Engineer: The site on this NadR/Ttd14 AAA domain-containing protein poses a mixed chemical problem: a binder has to cover a helical patch of leucine, alanine and phenylalanine while accommodating the charged side chains around it.

The target sequence is: MACPLKRELAALTPSDRLHVITGGPGSGKSTLIDALAAVGVATSEEVGRRIIREQVAAGENALPWGDQRRFAKLMLAGETAAHAFALERGETVLLDRGVPDVAGFLRVSGIAVPPVLDRAARTNRYNRRVFLAPFWADIFTEDAERKQSMQLAAATEAIMRATYAEYGYTIVELPRAPVAERVAFVLDHLNAAG

The starting minibinder, 81 residues long, is: MSEEERREAKEIIEELAYLLKKAKDYLIREVVPKIEDEEDREMAEVSVQAVASQILQEAMKRLGMNTDEDKEYFMSKLFKK

Here is the predicted structure of the unmutated complex.
Amino acid sequence: MACPLKRELAALTPSDRLHVITGGPGSGKSTLIDALAAVGVATSEEVGRRIIREQVAAGENALPWGDQRRFAKLMLAGETAAHAFALERGETVLLDRGVPDVAGFLRVSGIAVPPVLDRAARTNRYNRRVFLAPFWADIFTEDAERKQSMQLAAATEAIMRATYAEYGYTIVELPRAPVAERVAFVLDHLNAAG
Amino acid sequence: MSEEERREAKEIIEELAYLLKKAKDYLIREVVPKIEDEEDREMAEVSVQAVASQILQEAMKRLGMNTDEDKEYFMSKLFKK
């Protein structure tokens, strides 16, 4: 539609450079992000894992299995900071989760999303296309504990999908494929002006 | 990365962690409590922690000290009493 010169002169919003990967546990998201970093993609670290490490080291209980409301407040502050720092880089950044993931966490936990978080999700924007690392259950389930883990993973994925859609994002589902194929998929999408 | 470069990076990150901890602790002790609104006060507290953590992690990443072991070692210094 637009000619090459017209498109090159168009201003891009800084948030268009910020690409989120979301998903539930058991999706291979961390492996993929490490692989993308290895080929030179600027990445951001998962805020939740950082908070868990810090809380455990400090002997505090703002954890997903502890004080979930305070964990969410720490997550919100961390995701907001990660968003701001990613903007300052001035380049394409792949973020391991985003502000809407905090809302999704509260929803998985059965907790209402407070107005401050809803506002943060609406103001700290990312590229409209959000990658979703789907759970793939090619592992045969033989006991109740493994079955419960798979059910939680599927529920988490569904909630994250719905949460990002609610905040106006379009989900781009990653293939259920080896990490090298997922890397190529992401790189193709990052190279498309999209 | 050479062993000398790794040693220098470690020293820089350790000094940064020390300075960030001092600034974080000062703000939480002297500034945050003066915020009248409870919600704003709580968000200020968690934001001070988040910004300090983010700065340290960015430095660790840029200086090549970003293994899980590195993260555990350096990030604990922000929260040691």
């Amino acid at each position: 539609m637009a000619c090459p010169l017209k498109r090159e002169l168009a201003a891009l919003t800084p948030s268009d450079r910020l690409h989120v990967i979301t998903g539930g546990p058991g999706s291979g998201k961390s492996t993929l992000i490490d692989a993308l970093a290895a080929v030179g993609v600027a990445t951001s670290e998962e805020v939740g894992r950082r908070i868990i490490r810090e809380q455990v080291a400090a002997g505090e209980n703002a954890l997903p299995w502890g004080d979930q409301r305070r964990f969410a407040k720490l997550m919100l502050a961390g995701e907001t900071a990660a968003h701001a720092f990613a903007l300052e880089r001035g380049e394409t950044v792949l973020l391991d989760r985003g502000v809407p993931d905090v809302a999704g966490f509260l929803r998985v936990s059965g907790i209402a999303v407070p107005p401050v978080l809803d506002r943060a999700a609406r103001t700290n924007r990312y590229n409209r296309r959000v990658f979703l690392a789907p759970f793939w259950a090619d592992i045969f389930t033989e006991d109740a504990e493994r079955k419960q883990s798979m059910q939680l993973a599927a529920a988490t994925e569904a909630i994250m999908r719905a949460t990002y859609a609610e905040y106006g994002y379009t989900i781009v589902e990653l293939p259920r494929a080896p990490v090298a194929e997922r890397v190529a998929f992401v790189l193709d999408h990052l190279n498309a002006a999209g | 990365m050479s062993e000398e470069e790794r040693r220098e990076a470690k020293e820089i990150i350790e000094e940064l962690a020390y300075l960030l901890k001092k600034a974080k602790d000062y703000l939480i002790r002297e500034v945050v409590p003066k915020i009248e609104d409870e919600e704003d006060r709580e968000m200020a507290e968690v934001s001070v922690q988040a910004v300090a953590s983010q700065i340290l992690q960015e430095a660790m990443k840029r200086l090549g000290m970003n293994t899980d072991e590195d993260k555990e070692y350096f990030m604990s210094k922000l929260f040691k009493k």

How do they meet?

Analyst: The binder's second helix lies across that patch, and its third helix meets a neighbouring group of target arginines and glutamates. All structures and outcomes here are computed predictions, with no measurement behind them. Each design is built on, and compared with, the best so far, called the template.

Engineer: Is Gln54Met/Ile55Val predicted to bind better than the template, worse, or the same?

Analyst: Far worse. In the binder's second helix, Gln54 hydrogen-bonds to target Arg50 and rests against Ala81, Ala82 and Phe85, while binder Ile55 also touches that ring. The variant has no reliable placement. Methionine gives up the amide and valine shortens the reach, but their effects cannot be separated here.

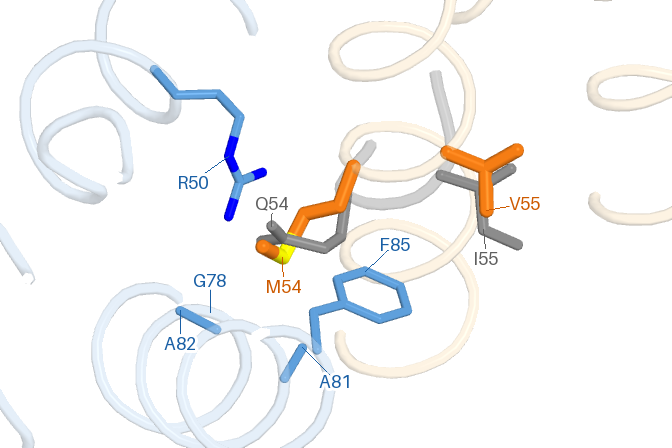
Gln54Met/Ile55Val, with old side chains gray, new ones orange, and target residues including Arg50, Ala81 and Phe85 blue. Each close-up shows one of several predicted models, with close polar atoms joined by dashes; the text follows the consensus of the predictions, so the two can differ.

Engineer: Does Glu42Gln/Ala50Tyr weaken or strengthen the modelled association?

Analyst: It weakens it greatly. On the same binder helix, Glu42 forms a salt bridge with target Lys73, and Ala50 sits against target Ala77. With one neutralized and the other much enlarged, no dependable complex emerges. Crowding by the tyrosine is plausible, though either substitution could contribute.

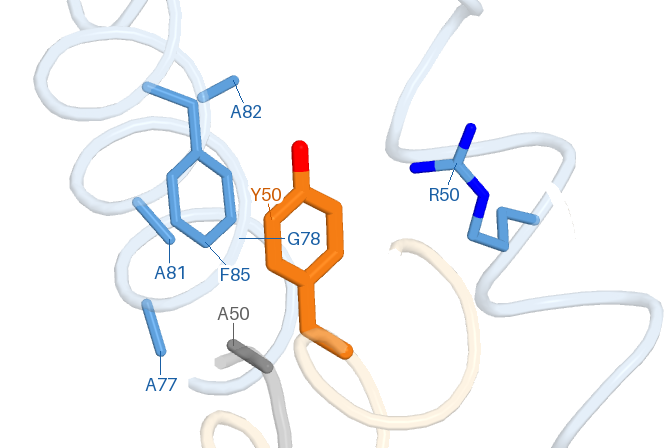
Ala50Tyr beside target Ala77, Gly78 and Ala81.

Engineer: Is Lys61Arg expected to be a stronger binder than the template?

Analyst: No, much weaker. Binder Lys61, late in the second helix, hydrogen-bonds to target Thr43, including its backbone. Arginine leaves the binding geometry unresolved. Its broader charged group may fit poorly there, close to the target's positive Arg89.

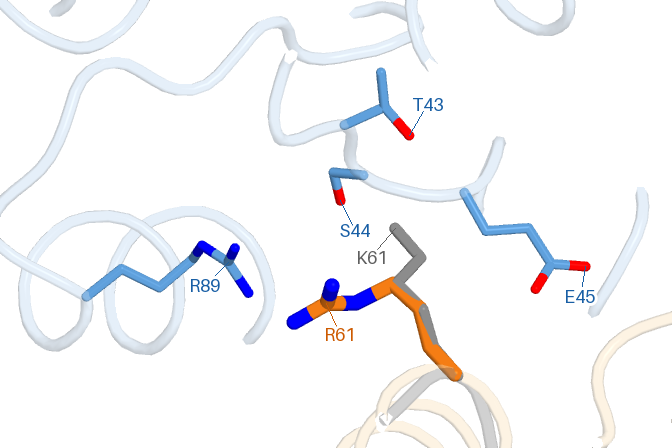
Lys61Arg overlaid on the template's pose, near target Thr43, Glu45 and Arg89.

Engineer: How does predicted binding compare for Gln57Ile?

Analyst: It is far worse. Gln57, on the binder's second helix, hydrogen-bonds to target Arg50, and the isoleucine variant cannot be placed with confidence. A branched hydrocarbon offers arginine no hydrogen-bond acceptor, which may be part of the cost.

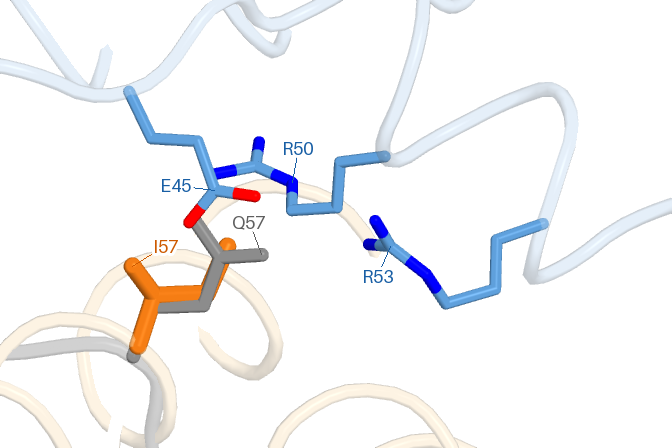
Gln57Ile overlaid on the template's pose, with target Glu45, Arg50 and Arg53.

Engineer: Does Glu39Leu strengthen or weaken the computed association?

Analyst: It weakens it sharply. Binder Glu39, early in the second helix, has no consistent target partner, yet leucine there leaves no convincing bound arrangement. The contacts do not explain this result.

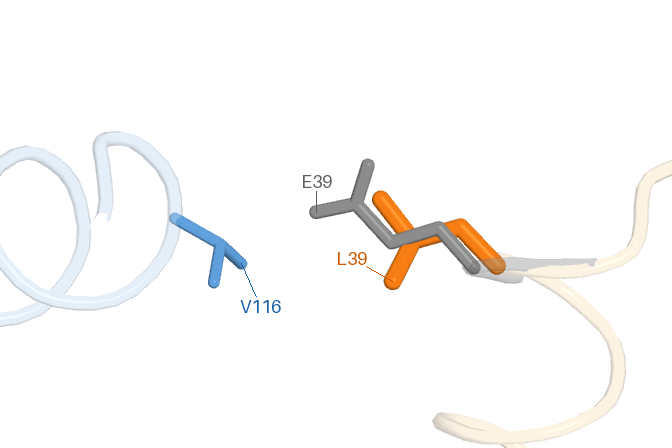
Glu39Leu overlaid on the template's pose, near target Val116.

Engineer: Is Gln54Thr a stronger binder in the predictions?

Analyst: No, far weaker. Binder Gln54 reaches both target Arg50 and the patch around Phe85, whereas the threonine variant has no reliable pose. Threonine is polar but short and branched, so the position probably needs glutamine's reach as well as its hydrogen bonding.

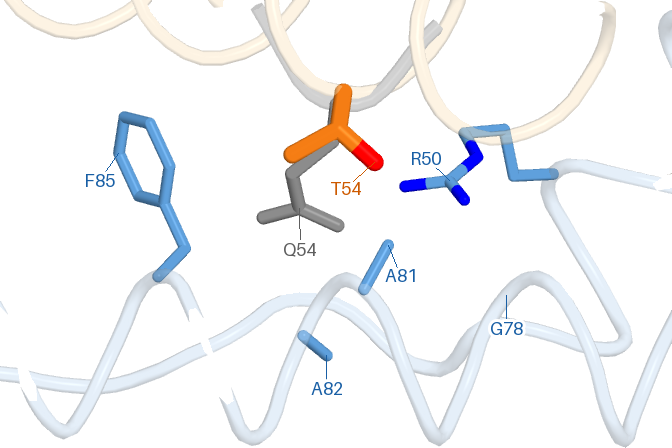
Gln54Thr among target Arg50, Ala81, Ala82 and Phe85.

Engineer: Is modelled binding better, worse or unchanged with Glu45Tyr/Gln54Met?

Analyst: Much worse. Binder Glu45, in the second helix, pairs with target Arg70, and binder Gln54 bonds to target Arg50. This design replaces both arginine partners, and its placement becomes uncertain. Methionine again appears in a poor design, but never alone, so the blame stays unassigned.

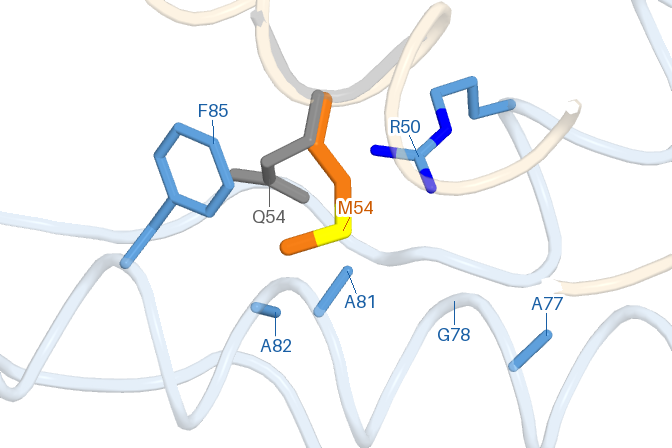
Gln54Met overlaid on the template's pose, with target Arg50, Ala81 and Phe85.

Engineer: Is Glu45Gly/Lys71Leu predicted to weaken or strengthen the association?

Analyst: To weaken it greatly. Lys71, on the binder's third helix, lies against target Arg53 and forms a salt bridge with the target's own Glu45. Leucine cannot keep that bridge, while glycine removes the binder's charge facing target Arg70 and may loosen the helix. No trustworthy pose remains, and either substitution could be responsible.

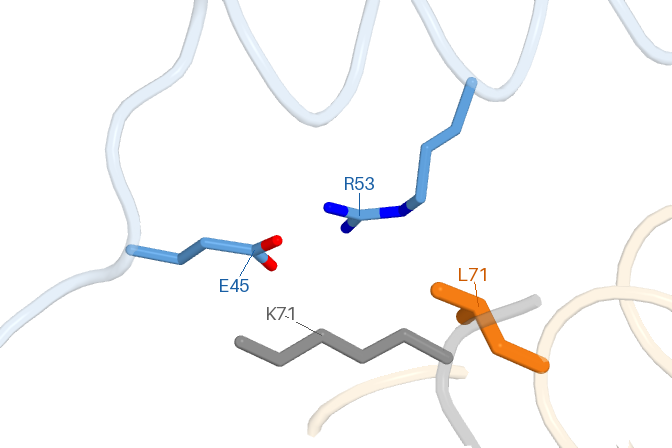
Lys71Leu next to target Glu45 and Arg53.

Engineer: Does Lys61Gln make a stronger predicted binder?

Analyst: Yes, stronger, and it becomes the template. Binder Lys61 hydrogen-bonds to target Thr43, whereas glutamine only grazes Thr43 and Arg89, so added contact does not explain the gain. Removing a positive charge near target Arg89 may help, which would also fit the poor result with arginine.

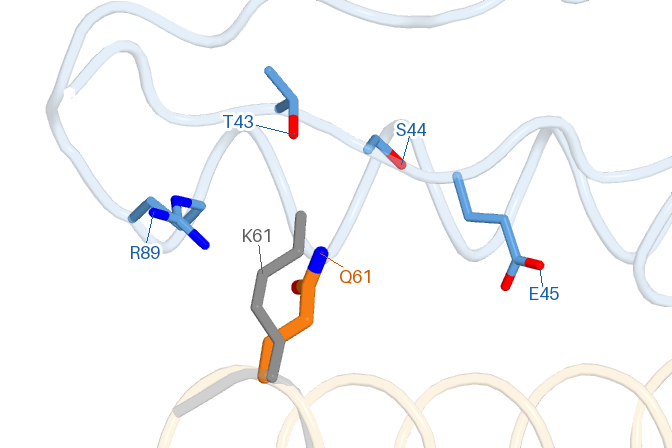
Lys61Gln beside target Thr43, Glu45 and Arg89.

Engineer: Against that template, is Ala50Leu computed to bind better, worse or the same?

Analyst: Far worse. The methyl group of binder Ala50 meets target Ala77, and with leucine the binder finds no settled position. The helices probably approach too closely here to admit a large side chain.

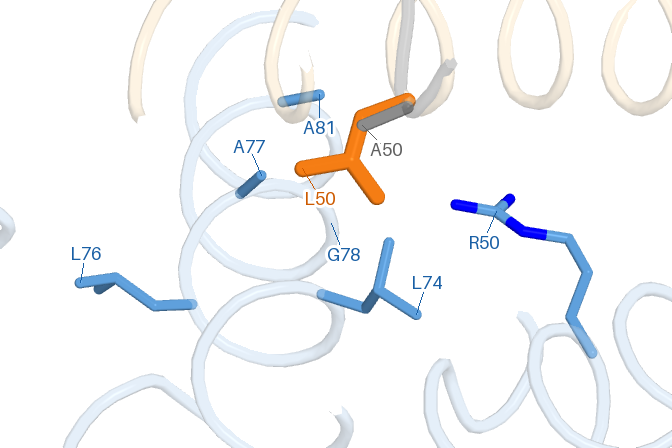
Ala50Leu overlaid on the template's pose, facing target Leu74, Ala77 and Gly78.

Engineer: Does Gln49Arg/Asp68Glu weaken or strengthen the predicted association?

Analyst: It strengthens it greatly, and both substitutions enter the template. Binder Gln49, in the second helix, only brushes target Glu54, Gln55 and Leu74. Arginine there forms a salt bridge with target Glu60, despite lying near the positive Arg70. In the third helix, binder Asp68 has no steady partner, but the longer glutamate reaches target Arg53.

Meanwhile, binder Ser53 trades packing against target Arg50 for a hydrogen bond to it, and binder Gln57 loses its bond to Arg50 and its contact with target Glu45. The new charge pairs plausibly drive the gain, though neither substitution can be credited alone.

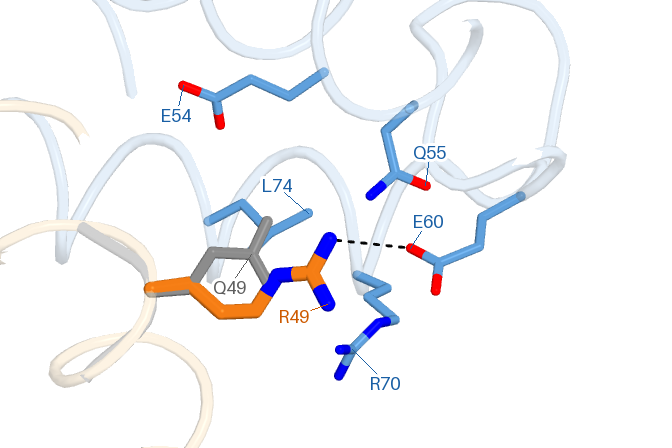
Gln49Arg with target Glu54, Gln55, Glu60 and Arg70.

Engineer: Is Ala50Val expected to bind more strongly than this template?

Analyst: No, more weakly. Valine touches target Leu74 and Gly78 as well as Ala77, but binder Val46 loses target Ala77, and binder Gln54 loses target Ala81 and Ala82. The extra bulk seems to wedge the helices apart, gaining contact locally at its neighbours' expense.

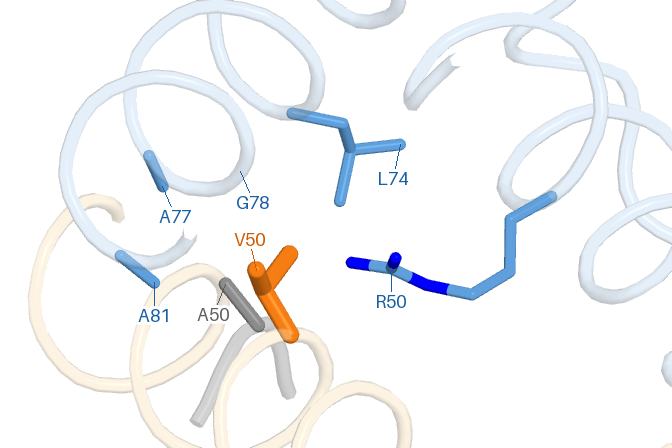
Ala50Val against target Leu74, Ala77, Gly78 and Ala81.

Engineer: Is Met75Ala better, worse or the same for modelled binding?

Analyst: Better, and it is carried forward. Met75, on the binder's third helix, rests on target Arg50 and Arg53, while alanine meets Arg53 and Glu54. Binder Gln57 now lies against target Arg50, and binder Val46 gains target Lys73. The smaller side chain may let the surfaces settle together.

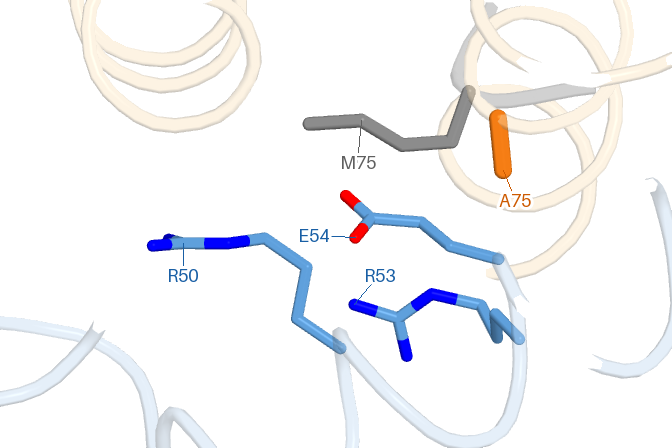
Met75Ala near target Arg50, Arg53 and Glu54.

Engineer: What does Val46Ser/Ser53His do to the computed association?

Analyst: It weakens it severely. In the template's second helix, Val46 covers target Lys73, Leu74 and Ala77, and Ser53 hydrogen-bonds to target Arg50 and Glu54. In the variant the binder shifts: its Ser46 has no steady partner, and its His53 only skims target Gln68. Binder Gln54 also leaves target Ala81 and Ala82, and binder Glu58 loses its salt bridge to target Arg89. Lost packing, added bulk or both could be the cause.

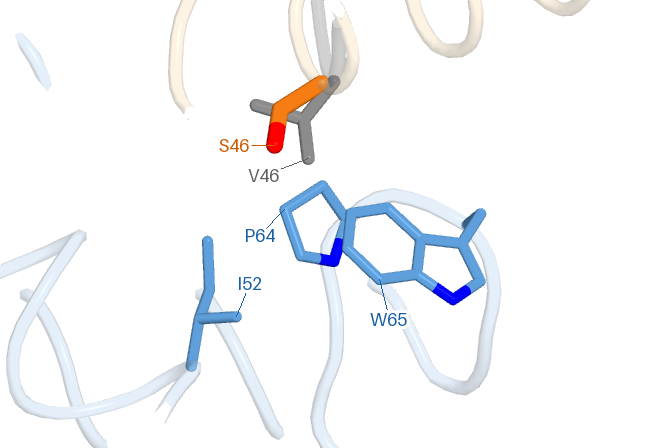
Val46Ser, with the earlier binder overlaid on the variant's pose, near target Ile52, Pro64 and Trp65.

Engineer: Is Glu42Arg predicted to be a stronger binder?

Analyst: No, far weaker. Binder Glu42 forms salt bridges with target Arg70 and Lys73 in this template. Arginine finds no lasting contact, the binder moves, and its Met43 comes off target Lys73. Repulsion from that positive patch is a likely reason.

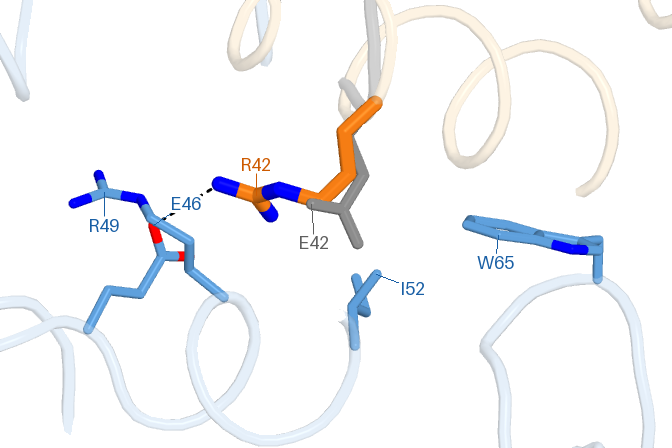
Glu42Arg, with the earlier binder overlaid on the variant's pose, near target Glu46, Arg49 and Trp65.

Engineer: Where does Arg49Asn/Ser53Tyr stand against the template in predicted binding?

Analyst: It is much worse. Asparagine cannot reproduce binder Arg49's salt bridge to target Glu60, and tyrosine puts a ring where binder Ser53 bonds to target Arg50 and Glu54. No credible pose results. Both designs that enlarge Ser53 fare badly, which suggests limited room, but each carries another substitution.

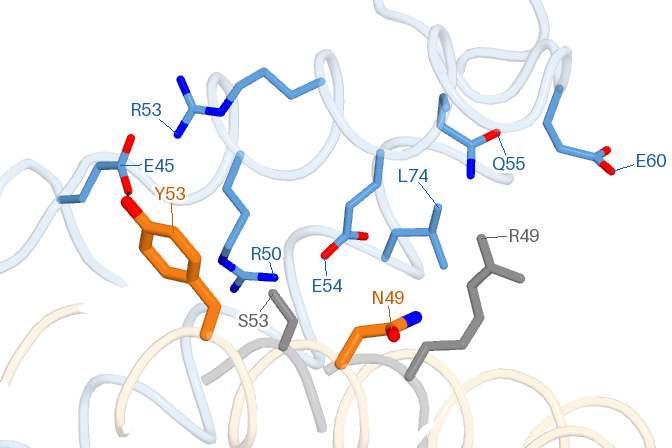
Arg49Asn/Ser53Tyr with target Arg50, Glu54 and Glu60.

Engineer: Does Glu42Ser weaken or strengthen the modelled association?

Analyst: Neither appreciably, so the template stays. Serine replaces the salt bridges to target Arg70 and Lys73 with a hydrogen bond to Lys73. A neutral polar group apparently suffices here, although a positive arginine is poorly tolerated.

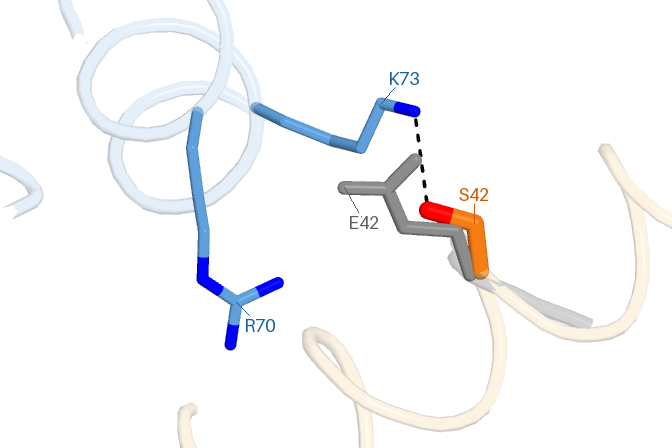
Glu42Ser beside target Arg70 and Lys73.

Engineer: Is Val46Asp expected to bind more strongly than the template?

Analyst: No, about equally, and valine is kept. Aspartate retains valine's contact with target Leu74, gives up Lys73 and Ala77, and forms a salt bridge with Arg70, while binder Glu45 loses its own bridge to that arginine. Binder Met43 exchanges target Lys73 for Val116, binder Gln57 gains contact with target Glu45, and binder Gln61 gains a hydrogen bond to target Thr43. The gains and losses appear to cancel.

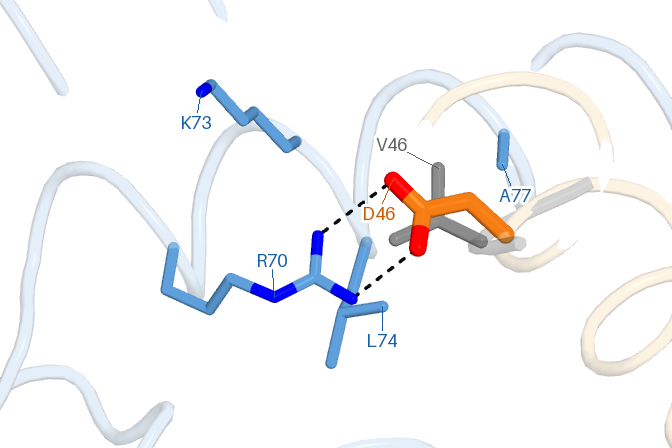
Val46Asp among target Arg70, Lys73, Leu74 and Ala77.

Engineer: Which design ranks best overall?

Analyst: The one carrying Gln49Arg/Lys61Gln/Asp68Glu/Met75Ala. It is predicted to bind far better than the starting design, and its interface is modelled with confidence.

Its sequence is: MSEEERREAKEIIEELAYLLKKAKDYLIREVVPKIEDEEDREMAEVSVRAVASQILQEAMQRLGMNTEEDKEYFASKLFKK

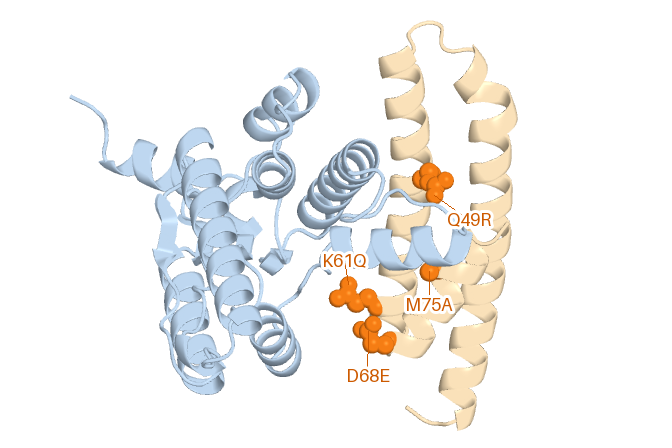
The whole final complex, with the target pale blue, the binder pale orange, and side chains that differ from the start as orange spheres.

Engineer: What does this target want from a binder?

Analyst: The predictions favor a second helix that fits closely, with a small Ala50 against target Ala77 and a long, polar Gln54 spanning target Arg50 and the Ala81, Ala82 and Phe85 patch. Binder Met43, Val46 and Ile55 extend the packing, while binder Ser53 and Gln57 offer polar side chains to target Arg50. On the third helix, alanine is preferred to methionine at position 75.

Around that core, they favor complementary charges with enough reach: binder Arg49 to target Glu60, binder Glu68 to target Arg53, binder Glu58 to target Arg89, and binder Lys71 to target Glu45. Neutral glutamine suits binder position 61 better than lysine or arginine. Facing target Arg70 and Lys73 there is some latitude, with glutamate or serine at binder position 42 and valine or aspartate at 46.

The predictions argue against bulk at binder position 50, positive charge at 42 or 61, threonine at 54, isoleucine at 57 and leucine at 39. Large rings at 53 also look unfavorable, though that evidence comes only from paired substitutions.